The target is an archaeal riboflavin kinase, with this sequence: MMVRIRGKVFSGKGEGKHYLKKSEYREFFSELLGGSVYPGTLNLRLAQKWGELKNWSSYKPKSYGKIFYKLGKLHQRDLSIPIVLVRPVLTDYEEKIIEVVARQHLKKELNLHDGDVVTIE

The starting design is an 89-residue minibinder: MKFTDEEREEMLSILKKMYDKAEEKLPKFDEFYEANKDKYTDEDIEKYAGDNPKDAENLKKLFKFIEMLKNAKTDEDKHELLAKLRAAQ

In silico complex, binder last:
Amino acid sequence: MMVRIRGKVFSGKGEGKHYLKKSEYREFFSELLGGSVYPGTLNLRLAQKWGELKNWSSYKPKSYGKIFYKLGKLHQRDLSIPIVLVRPVLTDYEEKIIEVVARQHLKKELNLHDGDVVTIE
Amino acid sequence: MKFTDEEREEMLSILKKMYDKAEEKLPKFDEFYEANKDKYTDEDIEKYAGDNPKDAENLKKLFKFIEMLKNAKTDEDKHELLAKLRAAQ
């Protein structure tokens, strides 16, 4: 059964932009999403720990750290946007935090602010 | 003092090198790490690393550094971790 999970938007220090600057990650996510990705992440604090979500895949780039990822959708109002949920193996983020990669600049496209709640599946 | 993006990238890069060395040297390291990263003892690590004291020592360091990474809350915590990682290279 697919579960929709709430996530609260926040802006973290040392945003995930540094690994999307790396072409290996950016090219990988662009292939998954079928087009060039926005070079930044949306940070979400989930209602549960990231590891409680099922069906994660892994990707190990040649030059950078291994990540767990999963394809999903971000729902806000009437919109449903394809996304990649990302959790680096080596990260300083808390267990309820994930990063979201999309082709769109999600904050701008959805007019999101820190504290706003979105739904992911 | 602010912990910069460059310092964060360096910190994670050193950890990645240590992780990759463990993965290359030890059997099924990804599985061991994921099973034990949140709860482990020195004995757990020693049993997994076999009779090689250097492998066990290096792995204990890696697990300790990863624990510090998870617990680092302030810029000062992160600077301390980076300094320890630089010293261990």

The site of interest on the target includes helix residues E15, H18, W50 and G51, strand residue F68, and loop residues, among them K22, K60, Y64 to K66, V89 to D92, and E95. Every structure and verdict here comes from computation, with no experiment behind it. Each variant swaps binder residues in the running best and is compared with it. The starting design is the first running best and has no reliable docked position.

## Variant 1: D20E and L69H

D20E lengthens an acid in helix 1, and L69H puts a polar ring in helix 4. Neither old residue has contacts that can be trusted. Should the pair go into an affinity-maturation round?

Result: No; it is predicted to undermine binding and is dropped. The placement stays uncertain, and neither swap can be singled out.

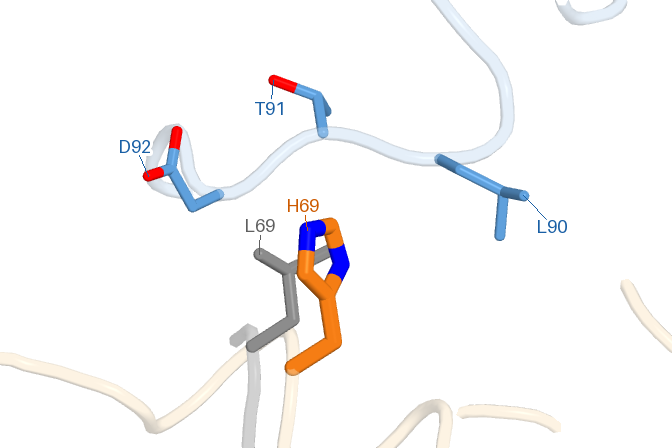
L69H near target L90, T91 and D92, with the old side chain gray, the new one orange and target residues blue. Throughout, dashed lines are the polar contacts of just the one model drawn; the text follows the consensus of the predictions, so the two can differ.

## Variant 2: L12R

L12R trades a hydrophobic residue in helix 1, with no established partner, for a long cation. How would you rate it?

Result: Most likely harmful to predicted binding, so L12 stays. With neither design docking convincingly, contacts offer no explanation.

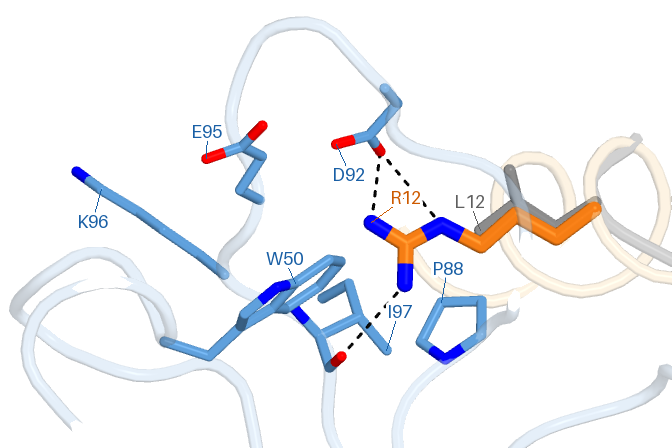
L12R with target W50, P88, D92, E95, K96 and I97, the old binder superposed on the new pose.

## Variant 3: D5E

D5, in helix 1, has no known target partner. Would lengthening it with D5E be a step backward?

Result: No, more like standing still in the prediction. The charge is unchanged, the docking remains unsettled, and D5 stays.

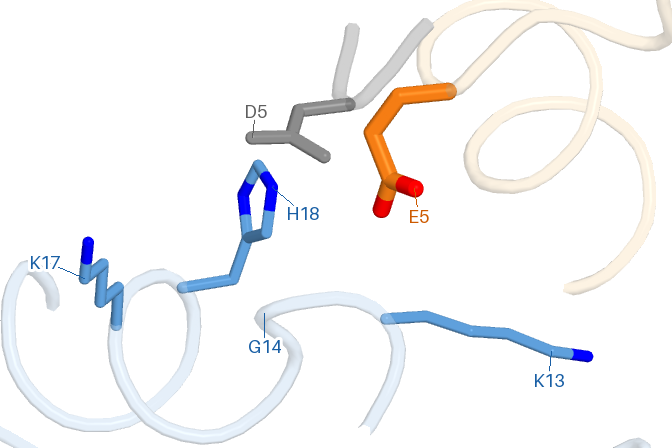
D5E near target K13, G14, K17 and H18.

## Variant 4: K16E

K16E reverses a charge in helix 1, where the lysine has no dependable contacts. Should it be carried forward?

Result: Yes; it is predicted to boost binding and gives the new running best. The binder now docks in a defined way, with E16 hydrogen bonding to the backbone of target G65 and resting against G65 and L90. A carboxylate can accept a hydrogen bond from a backbone NH, which lysine's amine cannot, and this probably helps fix the position.

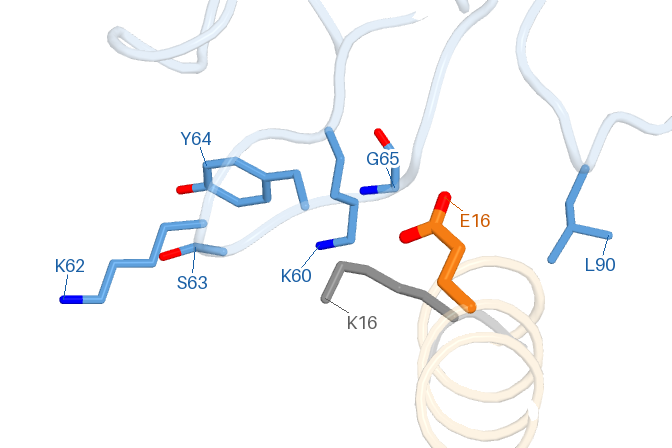
K16E beside target K60, Y64, G65 and L90.

## Variant 5: L12G

Binder L12 now grazes target L90, and L12G removes its side chain. How does that rate?

Result: Harmful, by the prediction, and L12 stays. The docking becomes uncertain again. Glycine tends to weaken helices, but since arginine also fares worse here, the leucine's hydrophobic bulk may be what counts.

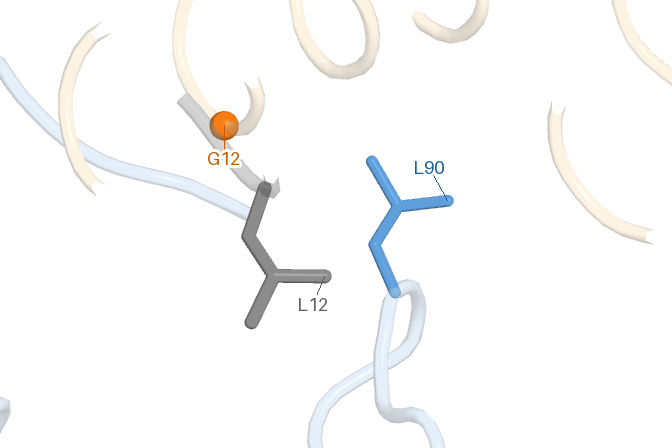
L12G next to target L90.

## Variant 6: R8N and Y19L

In helix 1, R8 lies against target D92 in a salt bridge, and Y19 rests on target V89 and L90. Would R8N with Y19L set the binder back?

Result: Yes, predicted binding worsens sharply, and both swaps are discarded. No reliable placement remains. Asparagine lacks the charge for a salt bridge and leucine lacks the ring's broad face, so either or both could be responsible.

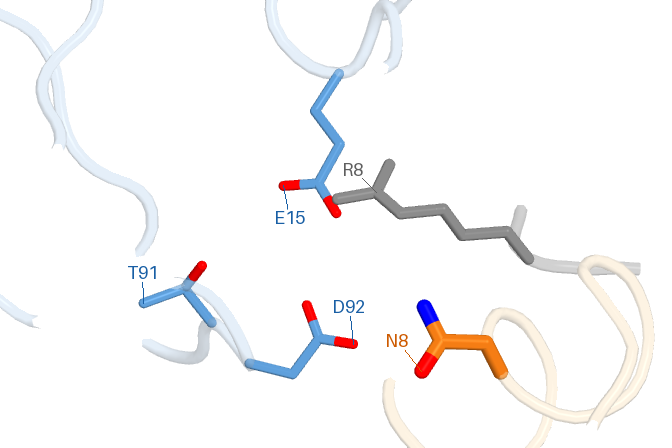
R8N near target E15, T91 and D92.

## Variant 7: A56V and K78Y

A56, in helix 4, has no lasting target contact, while K78, in helix 5, only brushes target D92. Should A56V and K78Y go into affinity maturation?

Result: Yes; together they raise predicted binding, and both join the running best. V56 still has no steady partner, whereas Y78 lies against target D92 and hydrogen bonds to it. A tyrosine hydroxyl suits a carboxylate, though this variant cannot divide the credit between the swaps.

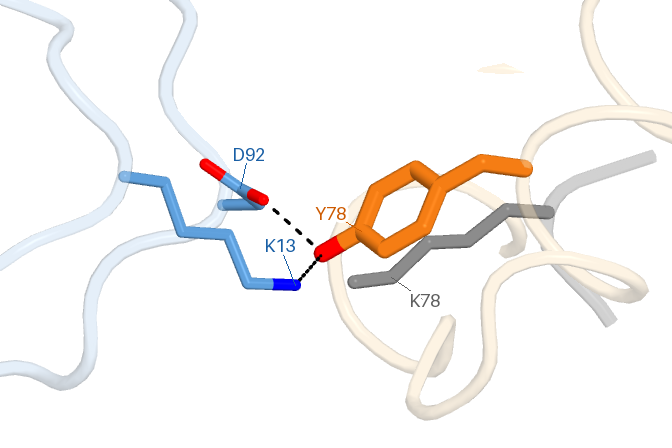
K78Y with target K13 and D92.

## Variant 8: L26V

L26 sits in the loop after helix 1 and makes no consistent contact with the target. How would you rate shortening it with L26V?

Result: Very harmful to predicted binding, so L26 stays. The binder loses its defined placement. Target contacts do not explain this; the leucine may support the binder's own fold.

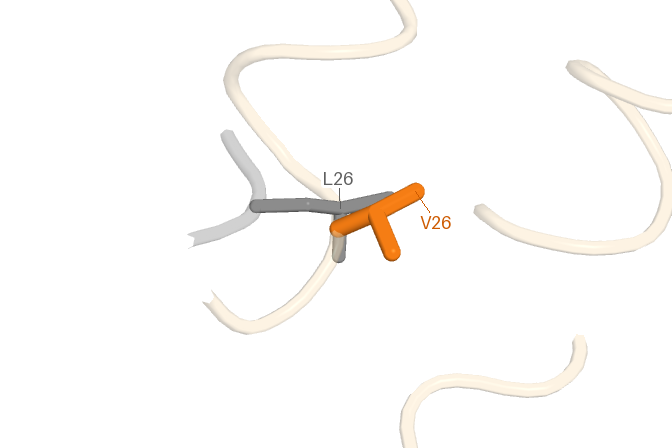
L26V superposed on the earlier design's pose, with no target residue close enough to draw.

## Variant 9: D30F

D30, in helix 2, forms a salt bridge with target K66. Would exchanging it for an aromatic ring, D30F, be a step backward?

Result: No, it is a predicted step forward and enters the running best. F30 has no steady target contact, but the binder shifts. Its E34 takes up a salt bridge with target K66, and its K37 meets target G51. Binder Y33 leaves target V89, while binder D38 is no longer close to the like-charged target E95. The gain probably comes from this rearrangement.

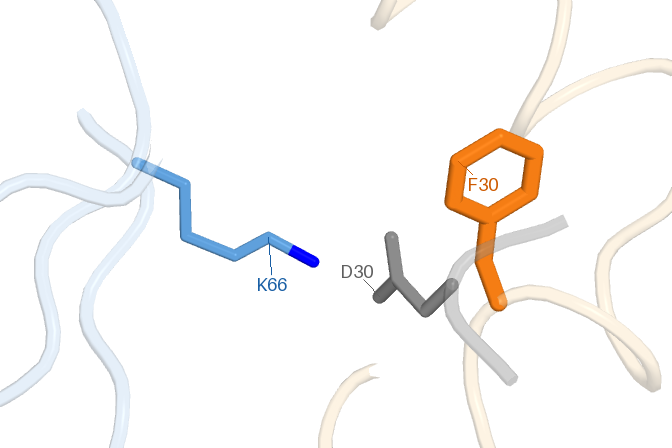
D30F near target K66.

## Variant 10: D38Y

D38, in the loop after helix 2, makes only glancing contact with target W50, F68 and V89. Should D38Y be taken forward?

Result: No; it is expected to weaken binding and is left out. Y38 does settle against target F68 and V89, but binder E34 loses target F68 and binder K37 loses target G51. The large ring may make its contacts by displacing its neighbours.

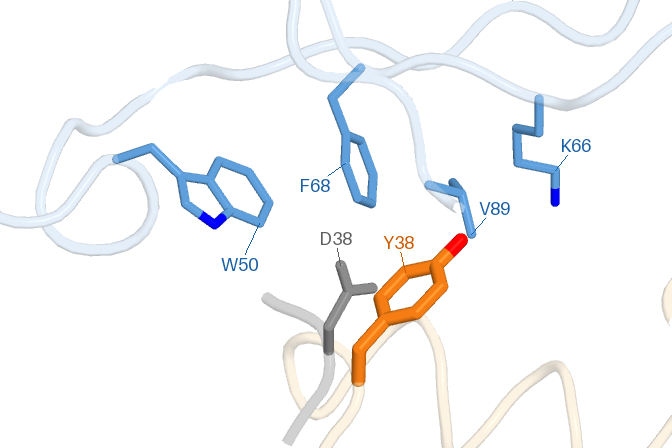
D38Y among target W50, K66, F68 and V89.

## Variant 11: K70R

K70, in helix 4, just reaches target T91. How would you rate K70R, which keeps the positive charge?

Result: Most likely neutral for predicted binding, and K70 stays. R70 hydrogen bonds to the backbone of target V89 and T91, while binder E16 gains target Y64 and binder D38 gains target W50. However, R70 also approaches target R87, and that repulsion may cancel the gains.

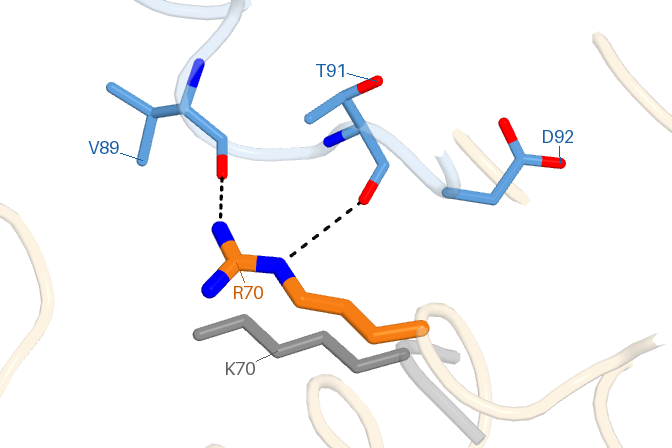
K70R beside target V89, T91 and D92.

## Variant 12: L15N

L15, in helix 1, lightly touches target L90. Would the smaller, polar residue of L15N be a step backward?

Result: Yes, predicted binding falls steeply, so L15 stays. The docking is no longer dependable. So faint a contact hardly accounts for this; asparagine may disturb the helix or its packing within the binder.

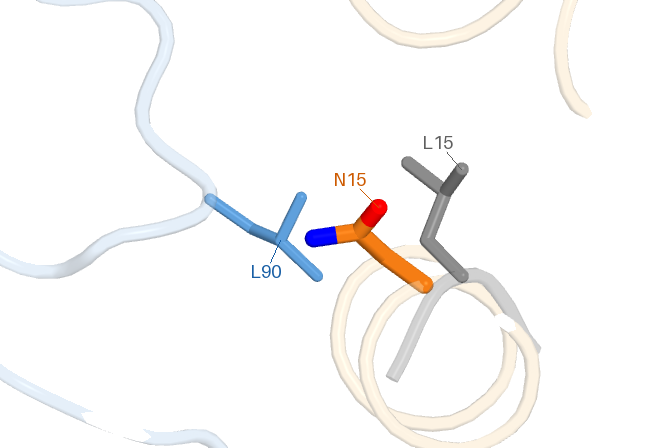
L15N near target L90, with the variant superposed on the earlier design's pose.

## Variant 13: E34Q and L69I

Binder E34 lies against target K66 and F68 and forms a salt bridge with K66. Binder L69 rests on target T91 and D92. Should E34Q and L69I go into affinity maturation?

Result: No; the pair is predicted to undermine binding severely and is dropped. The binder no longer docks with any certainty. Glutamine removes the charge that pairs with target K66, and isoleucine branches closer to the backbone than leucine. Both swaps look conservative, and either could be the cause.

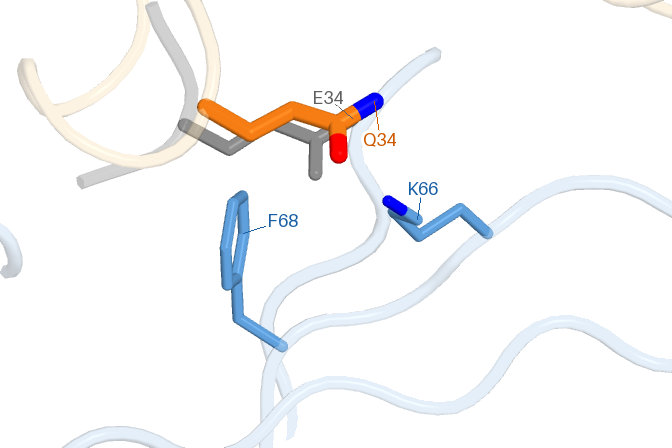
E34Q with target K66 and F68.

## Variant 14: Y78V

Binder Y78 rests against target D92 and hydrogen bonds to it. How does the smaller side chain of Y78V rate?

Result: Very harmful in the prediction, and Y78 stays. V78 keeps no lasting target contact, presumably because it has neither the reach nor the hydroxyl. Made alone, this swap supports the idea that tyrosine contributes to the gain in variant 7.

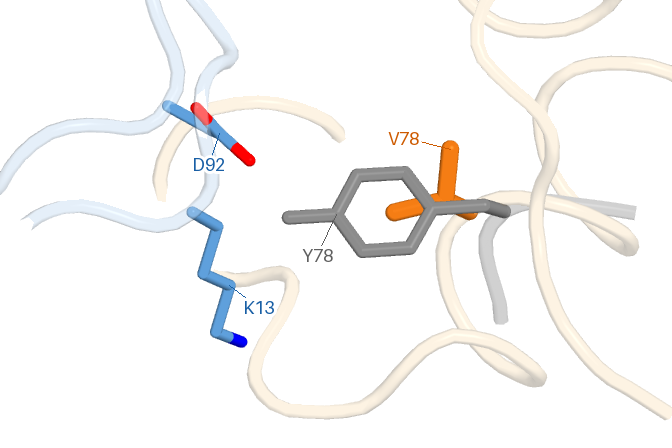
Y78V near target K13 and D92.

## Variant 15: E16L

Binder E16 hydrogen bonds to the backbone of target G65 and touches G65 and L90. Would a hydrophobic replacement, E16L, set the design back?

Result: Yes, modelled binding is far weaker, so E16 stays. L16 rests on target Y64 instead, and binder Y19 loses target L90. Both leucine and lysine trail glutamate here, which suggests the position needs a hydrogen-bond acceptor.

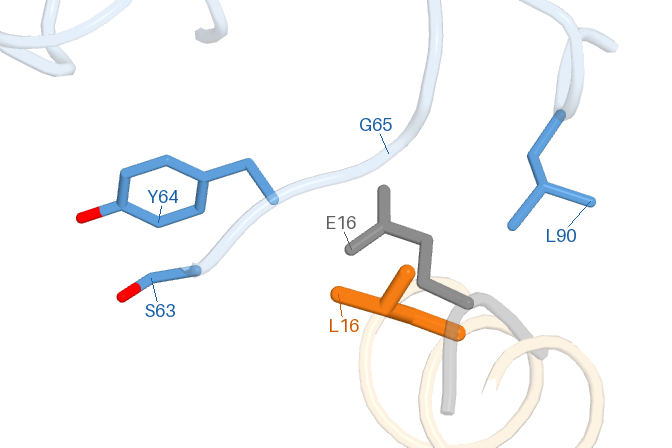
E16L beside target S63, Y64, G65 and L90.

## Variant 16: K37R

Binder loop residue K37 lies against target W50, G51 and W56. Should K37R be carried forward?

Result: It is optional; predicted binding is about the same, and the running best keeps K37. R37 still touches target G51 and hydrogen bonds to its backbone, but gives up both tryptophans. The exchange appears roughly even.

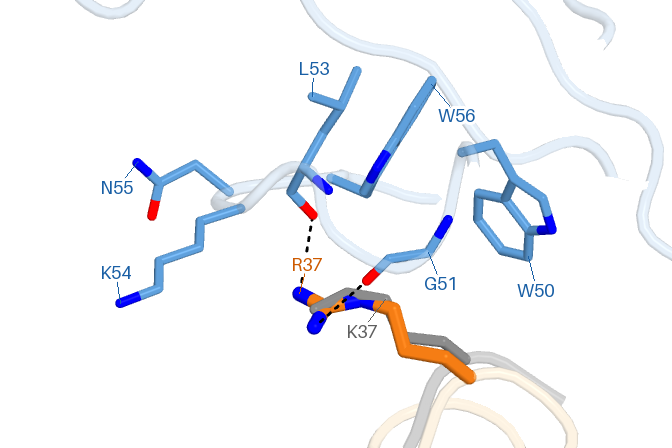
K37R near target W50, G51, L53 and W56.

## Variant 17: K54E

Binder K54, in helix 4, has no persistent target contact. How would you rate reversing its charge with K54E?

Result: Most likely neutral, as modelled, and K54 stays. E54 finds no partner either, so the charge here probably matters little to the interface.

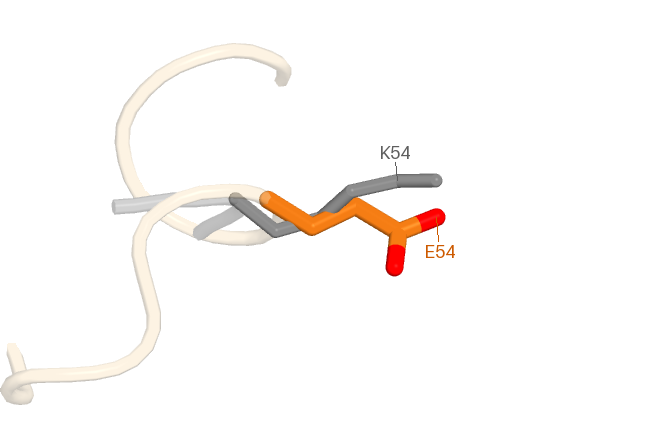
K54E, with no target residue near enough to draw.

## Variant 18: Y19V

Binder Y19 spans target V89 and L90. Would Y19V, hydrophobic but much smaller, be a step backward?

Result: Yes, a large one in predicted binding, and Y19 stays. V19 reaches only target L90, and the binder shifts. Its F30 moves onto target V89 and L90, while its E34 loses target K66 and F68, salt bridge included, and nears the like-charged target E95. Tyrosine's bulk probably keeps the interface aligned, which also fits the loss with leucine in variant 6.

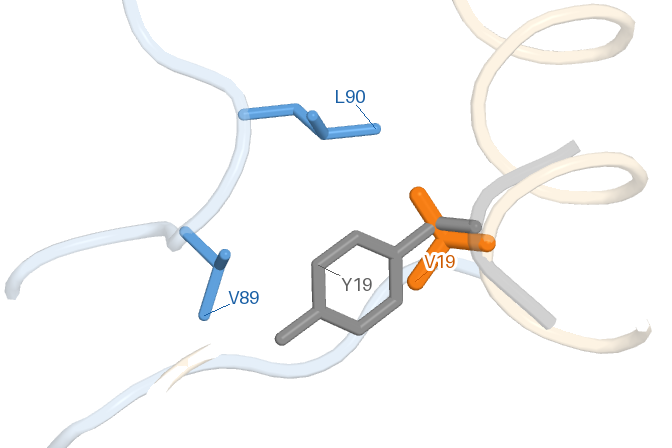
Y19V against target V89 and L90.

## Variant 19: D38L

Binder D38 still only skims target W50, F68 and V89. Should D38L go into an affinity-maturation round?

Result: Yes; it is predicted to boost binding greatly and becomes the running best. L38 nestles against all three target residues. This hydrophobic patch likely suits leucine better than a charged aspartate, and leucine seems compact enough to fit without the neighbouring losses that tyrosine brings.

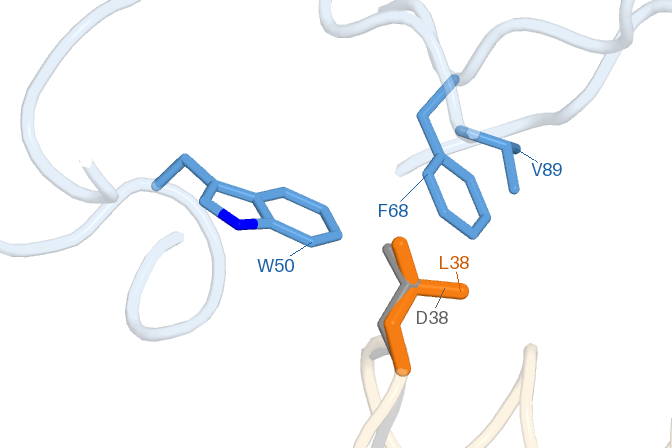
D38L against target W50, F68 and V89.

## What the target wants

The best design overall carries K16E, D30F, D38L, A56V and K78Y. It has a confidently modelled interface and is predicted to bind far better than the start.

Its sequence is: MKFTDEEREEMLSILEKMYDKAEEKLPKFFEFYEANKLKYTDEDIEKYAGDNPKDVENLKKLFKFIEMLKNAKTDEDYHELLAKLRAAQ

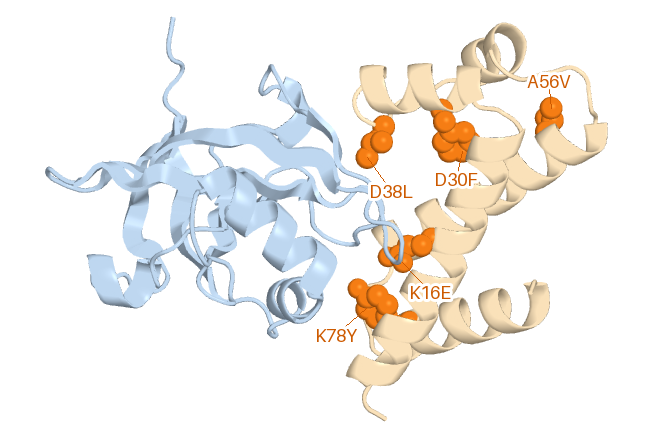
The final complex, with the target pale blue, the binder pale orange and side chains that differ from the start as orange spheres.

The predictions favor a hydrophobic centre with closely fitted side chains: leucine at binder position 38 for target W50, F68 and V89, and a broad tyrosine at 19 for target V89 and L90. Binder I66 adds contact with target L90, and binder L69 with target T91 and D92. Around this centre they favor glutamate at 16 for the backbone of target G65, tyrosine at 78 for target D92, and a long cation at 37 beside target G51. Phenylalanine at 30 appears to help indirectly.

Salt bridges complete the modelled interface. Binder R8 pairs with target E15 and D92, and binder E23 and E34 with target K66. Binder E9, D20 and K39 pair with target K22, K60 and E95, respectively. None of these binder residues is swapped alone, so their individual worth is uncertain.

The predictions argue against shrinking the binder's Y19 or Y78, placing lysine or leucine at 16, or placing aspartate or a bulky tyrosine at 38. They also favor keeping the leucines at 12, 15 and 26, which seem to matter despite little or no contact with the target.